Student: A phenylalanine on one of the target's strands lies against several binder side chains. What are these two proteins?

Tutor: The target is a BadM/Rrf2 family transcriptional regulator from Neisseriales, possibly just one domain of it, and the binder is a 79-residue minibinder. Every structure and every effect on binding here is a computational prediction, not a measurement.

Student: Then the target sequence is: MQLTLFTDIALKAIMYLKQSSDLVTIDEIAGKFNVPRNHLIKVLNFMVHQKWIGSVRGRNGGLFYNLSSDSLKLGQTIMILENREELLDCDACILHSNCDLRGMLRGAVNAFYDYLDQYTLNDLNGQRTRAFINLLIKE

And the starting binder is: GPLSPAELRRLARRLERARRRLERAYARNQRAYRDAVERLARDGLENDRNFAAWLTQKLRMVKEDIAIVERLEAIVAAQ

This is the structural model for those sequences.
Amino acid sequence: MQLTLFTDIALKAIMYLKQSSDLVTIDEIAGKFNVPRNHLIKVLNFMVHQKWIGSVRGRNGGLFYNLSSDSLKLGQTIMILENREELLDCDACILHSNCDLRGMLRGAVNAFYDYLDQYTLNDLNGQRTRAFINLLIKE
Amino acid sequence: GPLSPAELRRLARRLERARRRLERAYARNQRAYRDAVERLARDGLENDRNFAAWLTQKLRMVKEDIAIVERLEAIVAAQ
Repeated sequence: MQLTLFTDIALKAIMYLKQSSDLVTIDEIAGKFNVPRNHLIKVLNFMVHQKWIGSVRGRNGGLFYNLSSDSLKLGQTIMILENREELLDCDACILHSNCDLRGMLRGAVNAFYDYLDQYTLNDLNGQRTRAFINLLIKE
Repeated sequence: GPLSPAELRRLARRLERARRRLERAYARNQRAYRDAVERLARDGLENDRNFAAWLTQKLRMVKEDIAIVERLEAIVAAQ
């Protein structure tokens, strides 16, 4: 099962924001991840709406990670990110006349998310020590 | 092998610059925290509460980093 680009960007953004000691701008993230700004904005706006991250307006504003998100289960978080594209679309799916196969595939997808729910967003910790070392090396 | 006197002086200067950068970051986050708490008191919004909480954690982390750099400065000065 391959995760979407939307989900990949969201998970990378969470990890990046968790390790940052300052507010982070959209331009900083776009440069770091080398992704189109318009796509990144859609991902980040969704995450703000979910209240996984927050934003501060103004000249010195930016994005920050909401600490309460550390308790979110990883499988549930990924399921929300992937929910916009169902694995099976009953109206357009070639499997609509075969409920047994659809049931088996849905069961496998649910098992994937259930397995990931043993982890939380807290488990996506950044490397704080590496950031500190970089402060000492940047000369 | 042990560091030369020139190497120790360079390291001391790097540590001093790092400490001053961290002190400036601490001051910025302190001001942002006061502003966020005042904003939260006026509006009660969840985003302002979350931002204040985030700033509290960042202030603690920056203070810990300053303490680490100060310990390293002391070690270099004792060489």

Tutor: That phenylalanine is target Phe64, met by the binder's second helix, which also reaches target Phe132. Each variant is compared with the parent, the best design so far.

Student: Is predicted binding lower or higher after Ala32 to Arg with Phe51 to Leu?

Tutor: Higher. On the binder's first helix, Ala32 has no stable contact, whereas Arg32 forms a salt bridge with target Asp22, rests against Leu23 and hydrogen bonds to the Asn60 backbone. On the second helix, Leu51 keeps the phenylalanine's contacts with target Val56 and Phe64 but loses Leu23. The arginine's reach plausibly helps, though neither substitution is tested alone. Both carry forward in the new parent.

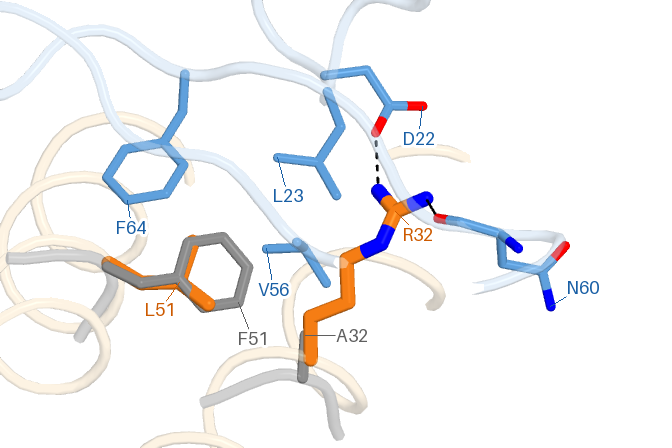
Ala32 to Arg and Phe51 to Leu, with old side chains gray, new ones orange, and target Asp22, Leu23, Val56, Asn60 and Phe64 blue. These views use one predicted model apiece and draw its polar contacts as dashes; a bond that most other predictions lack is treated as absent in the text.

Student: Would the binder bind better or worse after Asn47 to Phe with Asn50 to His?

Tutor: Worse, the prediction says. In the parent's second helix, Asn47 hydrogen bonds to the backbone of target Ser55, and Asn50 lies against target Phe64 and Asn66. The variant cannot be placed reliably, so crowding by the rings is only a guess.

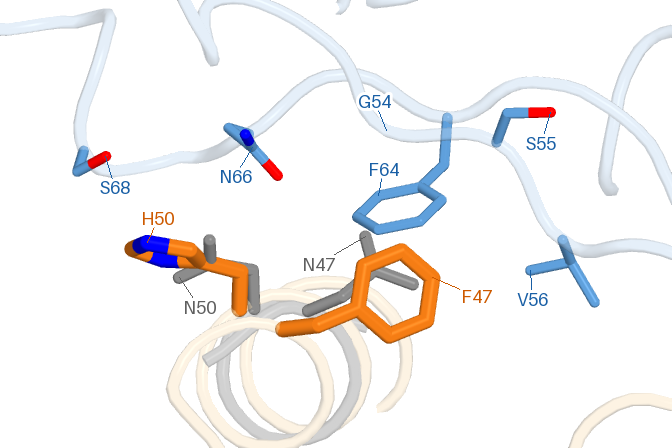
Asn47 to Phe and Asn50 to His, with target Ser55, Phe64 and Asn66.

Student: What is the impact of Pro2 to Gln with Asn50 to Leu?

Tutor: Predicted binding strength decreases. Position 2, in a loop, has no lasting target contact either way, and Leu50 touches target Phe64 and Asn66 just as the asparagine does. The contacts don't explain the loss, and either substitution could be responsible.

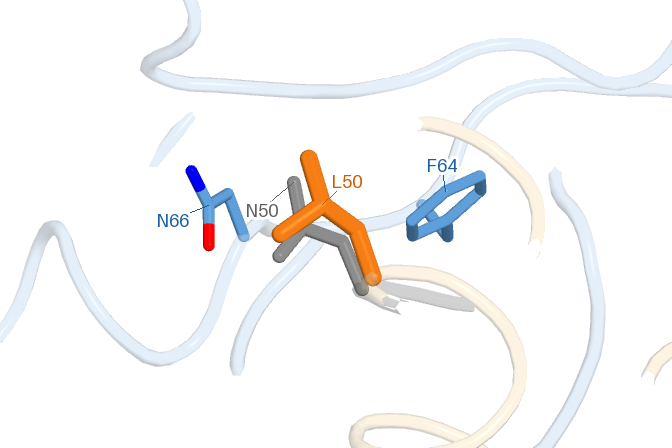
Asn50 to Leu, with target Phe64 and Asn66.

Student: Is binding lower or higher after Ile68 to Leu?

Tutor: Neither; it is computed to be essentially the same. In this comparison, neither side chain on the second helix holds a consistent target contact, and the two are alike in size and hydrophobicity. The parent keeps Ile68.

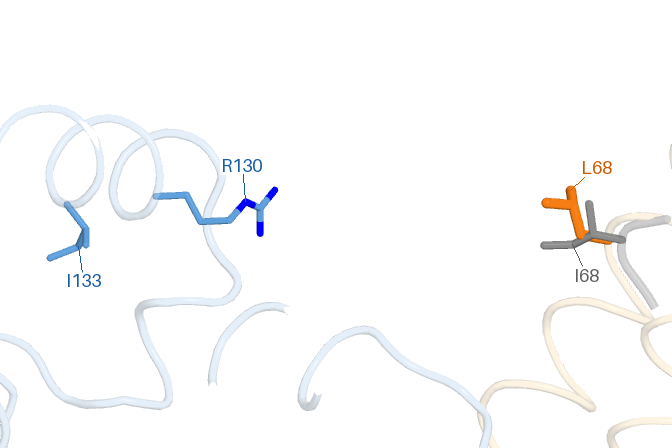
Ile68 to Leu, with target Arg130 and Ile133.

Student: Better or worse after Asn47 to Lys with Ala53 to Asn?

Tutor: Far worse, as modelled. The parent has Asn47 bonded to the target's Ser55 backbone and Ala53 just grazing target Leu67, while the variant yields no trustworthy arrangement. A long, charged lysine may fit poorly beside that strand, but Asn53 could contribute too.

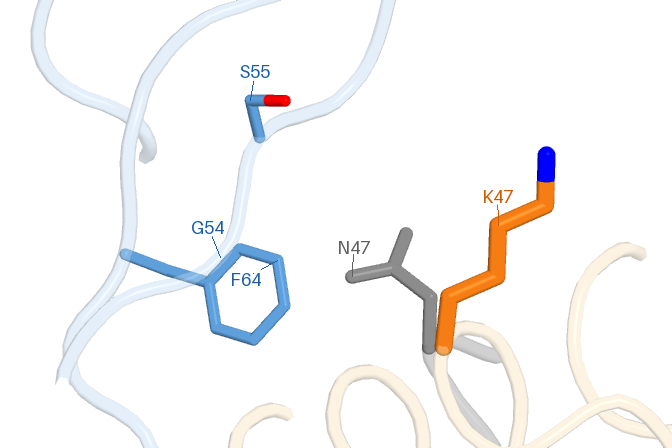
Asn47 to Lys, with target Gly54, Ser55 and Phe64.

Student: How do Pro2 to Lys and Asn47 to Arg affect binding strength?

Tutor: It is predicted to fall sharply, again without a reliable bound structure. Pro2 has no regular target contact to lose, so suspicion falls on replacing Asn47, the partner of target Ser55, with another long cation. That remains an inference from paired substitutions.

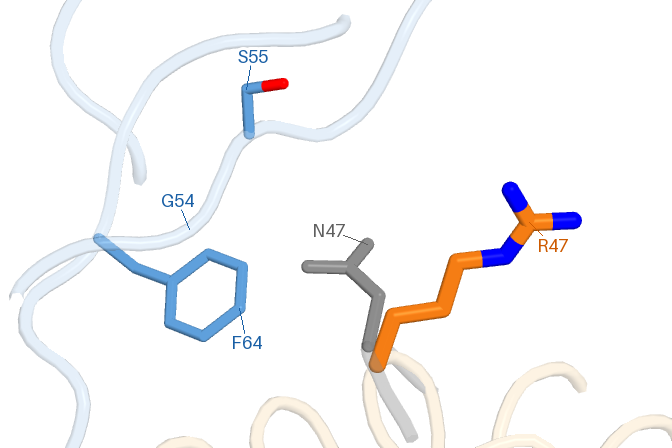
Asn47 to Arg, with target Gly54, Ser55 and Phe64.

Student: Lower or higher after Asn47 to Gln alone?

Tutor: Lower, by prediction. Glutamine makes the same hydrogen bond to the target's Ser55 backbone, so the contacts offer no explanation. Perhaps its extra methylene is awkward to accommodate.

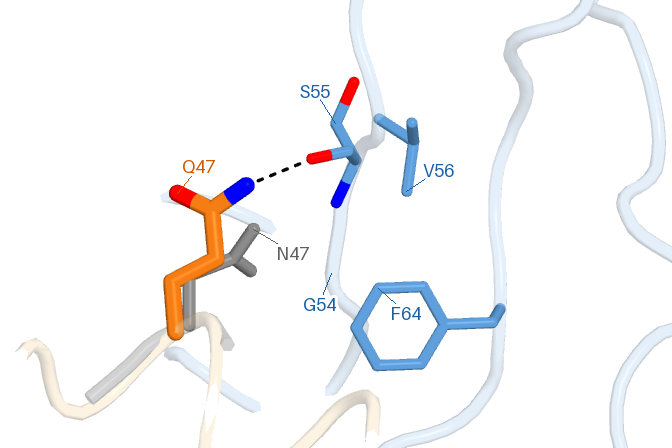
Asn47 to Gln, with target Gly54, Ser55, Val56 and Phe64.

Student: Would it bind better or worse after Asn47 to Leu?

Tutor: Neither, it is expected to be similar. Leucine gives up the bond to target Ser55 and settles against Gly54 and Phe64 instead. It resembles asparagine in length and branching, while every longer or bulkier residue tried here appears in a poorer variant. I infer that fit matters more than the hydrogen bond. Asn47 stays.

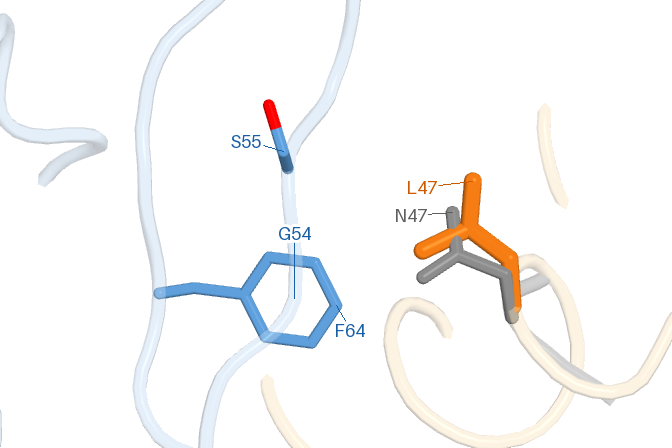
Asn47 to Leu, with target Gly54, Ser55 and Phe64.

Student: What is the impact of Arg32 to Leu with Leu51 to Trp?

Tutor: Computed binding strength decreases greatly, and no dependable complex emerges. Leucine cannot reproduce Arg32's polar bonds to target Asp22 and Asn60, and tryptophan may be too large for Leu51's place against target Val56 and Phe64. The two effects cannot be separated.

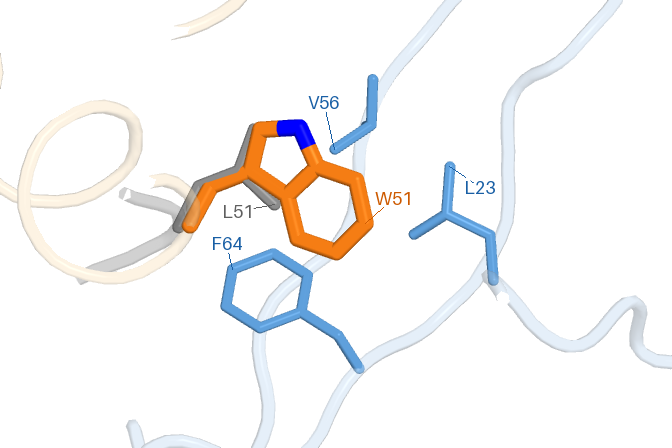
Leu51 to Trp, with target Leu23, Val56 and Phe64.

Student: Is binding lower or higher after Arg28 to Gln?

Tutor: Neither; the prediction is essentially unchanged. This first-helix position loses its salt bridge with target Asp22, and the glutamine only brushes Asn60. Binder Asn29 and Lys58 also lose backbone hydrogen bonds to target Ser21 and Lys18, respectively. Arg32 still pairs with Asp22, which may make Arg28 dispensable, though the parent retains it.

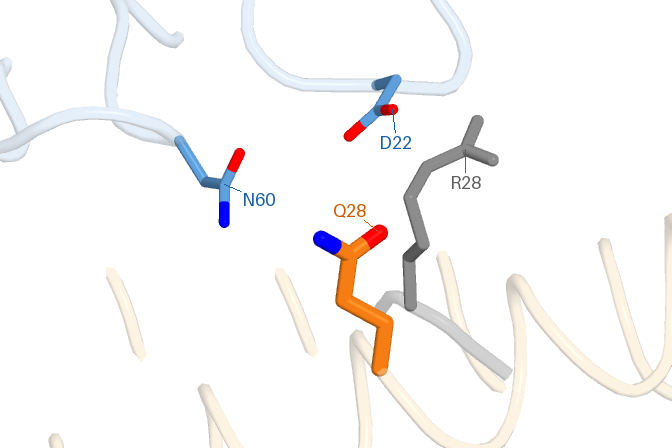
Arg28 to Gln, with target Asp22 and Asn60.

Student: Better or worse after Trp54 to Tyr?

Tutor: Worse, according to the prediction. From the second helix, Trp54 spans target Asp22, Leu23, Phe64 and Tyr65, while tyrosine reaches only Phe64 and Tyr65. Binder Arg14 gains a hydrogen bond to the target's Leu136 backbone, and Asn47 a contact with target Phe64, but these apparently don't compensate. The broader indole seems better able to bridge loop and strand.

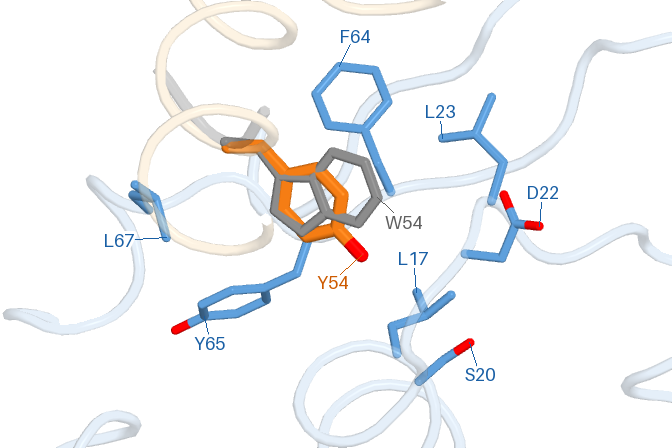
Trp54 to Tyr, with target Asp22, Leu23, Phe64 and Tyr65.

Student: What does Lys58 to Ala do to binding strength?

Tutor: It increases greatly in the prediction. Lys58, a helical turn beyond Trp54, hydrogen bonds to the backbone of target Lys18 and Ser20 and leans on Ser20. Alanine gives those up and sits against target Ser21. Binder Trp54 now touches Ser21 too, and binder Met61 gains target Gln19 and Ser21. Removing the long side chain probably lets the helix nestle against this loop. This variant becomes the parent.

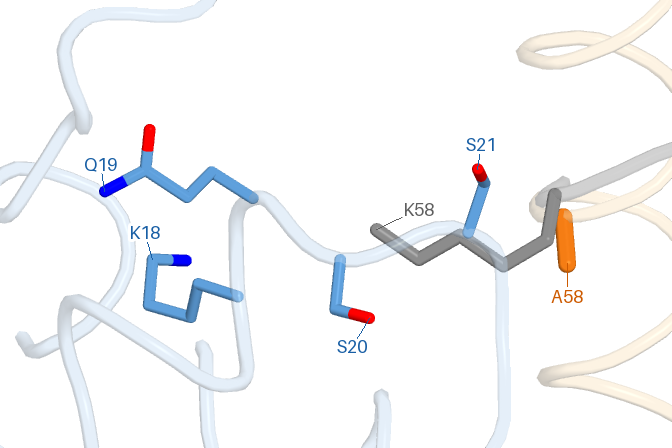
Lys58 to Ala, with target Lys18, Gln19, Ser20 and Ser21.

Student: Lower or higher after Arg32 to Val with Trp54 to Phe?

Tutor: Predicted binding is lower. Valine loses the salt bridge to target Asp22 and hardly reaches Leu23 or Asn60. Phenylalanine keeps target Asp22 and Phe64 but loses Ser21, Leu23 and Tyr65. Gains elsewhere, including a salt bridge from binder Asp65 to target Arg130, seem insufficient. Both substitutions shrink well-connected side chains, so neither takes sole blame.

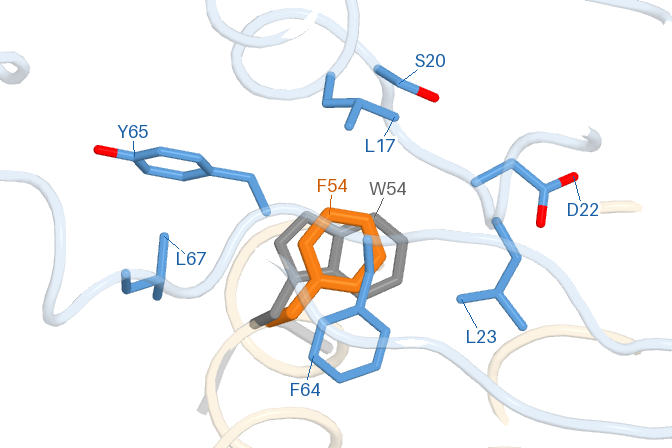
Trp54 to Phe, with target Asp22, Leu23, Phe64 and Tyr65.

Student: Would it bind better or worse after Asp65 to Gln?

Tutor: Neither, it is modelled as similar. This second-helix position loses its salt bridge with target Arg128 but still lies against Phe132. Binder Met61 also slips off target Gln19, and binder Leu72 off Phe132. The charge pair appears optional, though Asp65 stays in the parent.

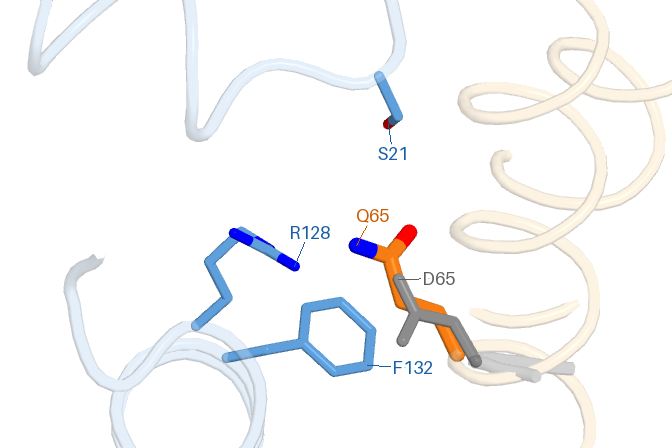
Asp65 to Gln, with target Ser21, Arg128 and Phe132.

Student: What is the impact of Ala58 to Ser with Met61 to Tyr?

Tutor: Predicted binding strength is about the same. Serine keeps the contact with target Ser21 and adds a hydrogen bond to its backbone. Tyrosine stays against target Arg128 but loses Met61's backbone hydrogen bond there, along with Gln19 and Ser21. The result fits a preference for small residues at 58, although opposing effects might cancel. Neither substitution is kept.

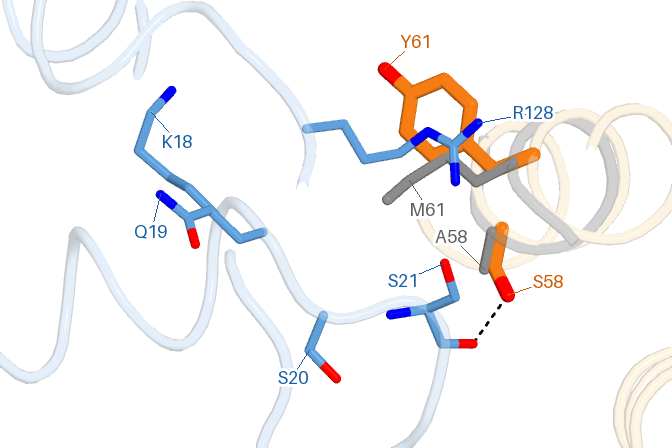
Ala58 to Ser and Met61 to Tyr, with target Gln19, Ser21 and Arg128.

Student: Is binding lower or higher after Leu15 to Ile with Arg17 to Glu?

Tutor: Neither; it is expected to be much the same. On the first helix, Leu15 only skims target Leu136 and Arg17 forms a salt bridge with target Glu139. Neither replacement holds a target contact. Even reversing the charge is tolerated in this pair, perhaps because a salt bridge to the target's terminal residue adds little. The parent stands.

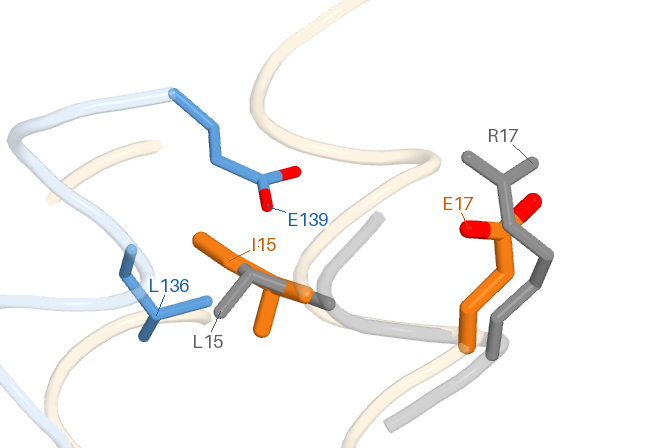
Leu15 to Ile and Arg17 to Glu, with target Leu136 and Glu139.

Student: Better or worse after Arg14 to Lys?

Tutor: Neither, the prediction is similar. Arg14, on the first helix, lightly touches target Leu136 and Glu139, and lysine only Glu139. Binder Met61 also loses target Gln19. Keeping the charge at such a marginal position plausibly changes little, and Arg14 remains.

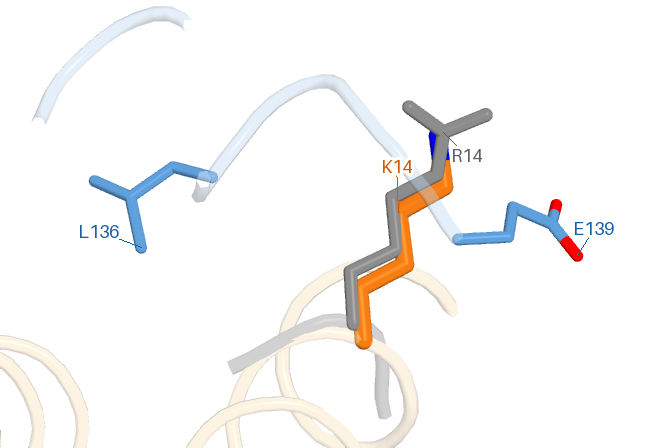
Arg14 to Lys, with target Leu136 and Glu139.

Student: Which design is best overall?

Tutor: The one carrying Ala32 to Arg, Phe51 to Leu and Lys58 to Ala. It is predicted to bind far better than the starting design, with a confidently modelled interface.

Its sequence is: GPLSPAELRRLARRLERARRRLERAYARNQRRYRDAVERLARDGLENDRNLAAWLTQALRMVKEDIAIVERLEAIVAAQ

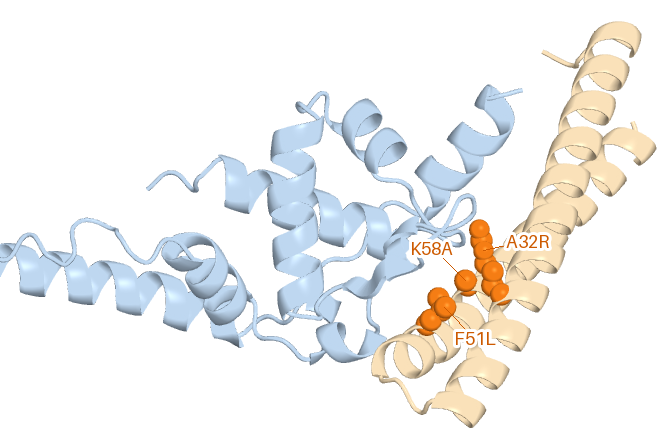
The final complex, with the target pale blue, the binder pale orange, and the side chains from Ala32 to Arg, Phe51 to Leu and Lys58 to Ala as orange spheres.

Student: So what does this target want from a binder?

Tutor: The predictions favor close packing around target Phe64 and the loop from Ser20 to Leu23. On the binder, that means a broad tryptophan at 54, a small residue at 58, and a compact one at 47, either asparagine or leucine. They also favor Arg32 reaching target Asp22 together with Leu51 against Val56 and Phe64, and keeping Asn50, though that evidence comes from paired substitutions.

Farther along, binder Met61, Asp65, Ile68, Val69 and Leu72 cover the target's Arg128 and Phe132 patch, where the substitutions tried are tolerated. The salt bridges from binder positions 17, 28 and 65 each look dispensable. What the predictions discourage is a long or bulky side chain at 47, lysine at 58, a smaller ring at 54, and probably the loss of arginine at 32.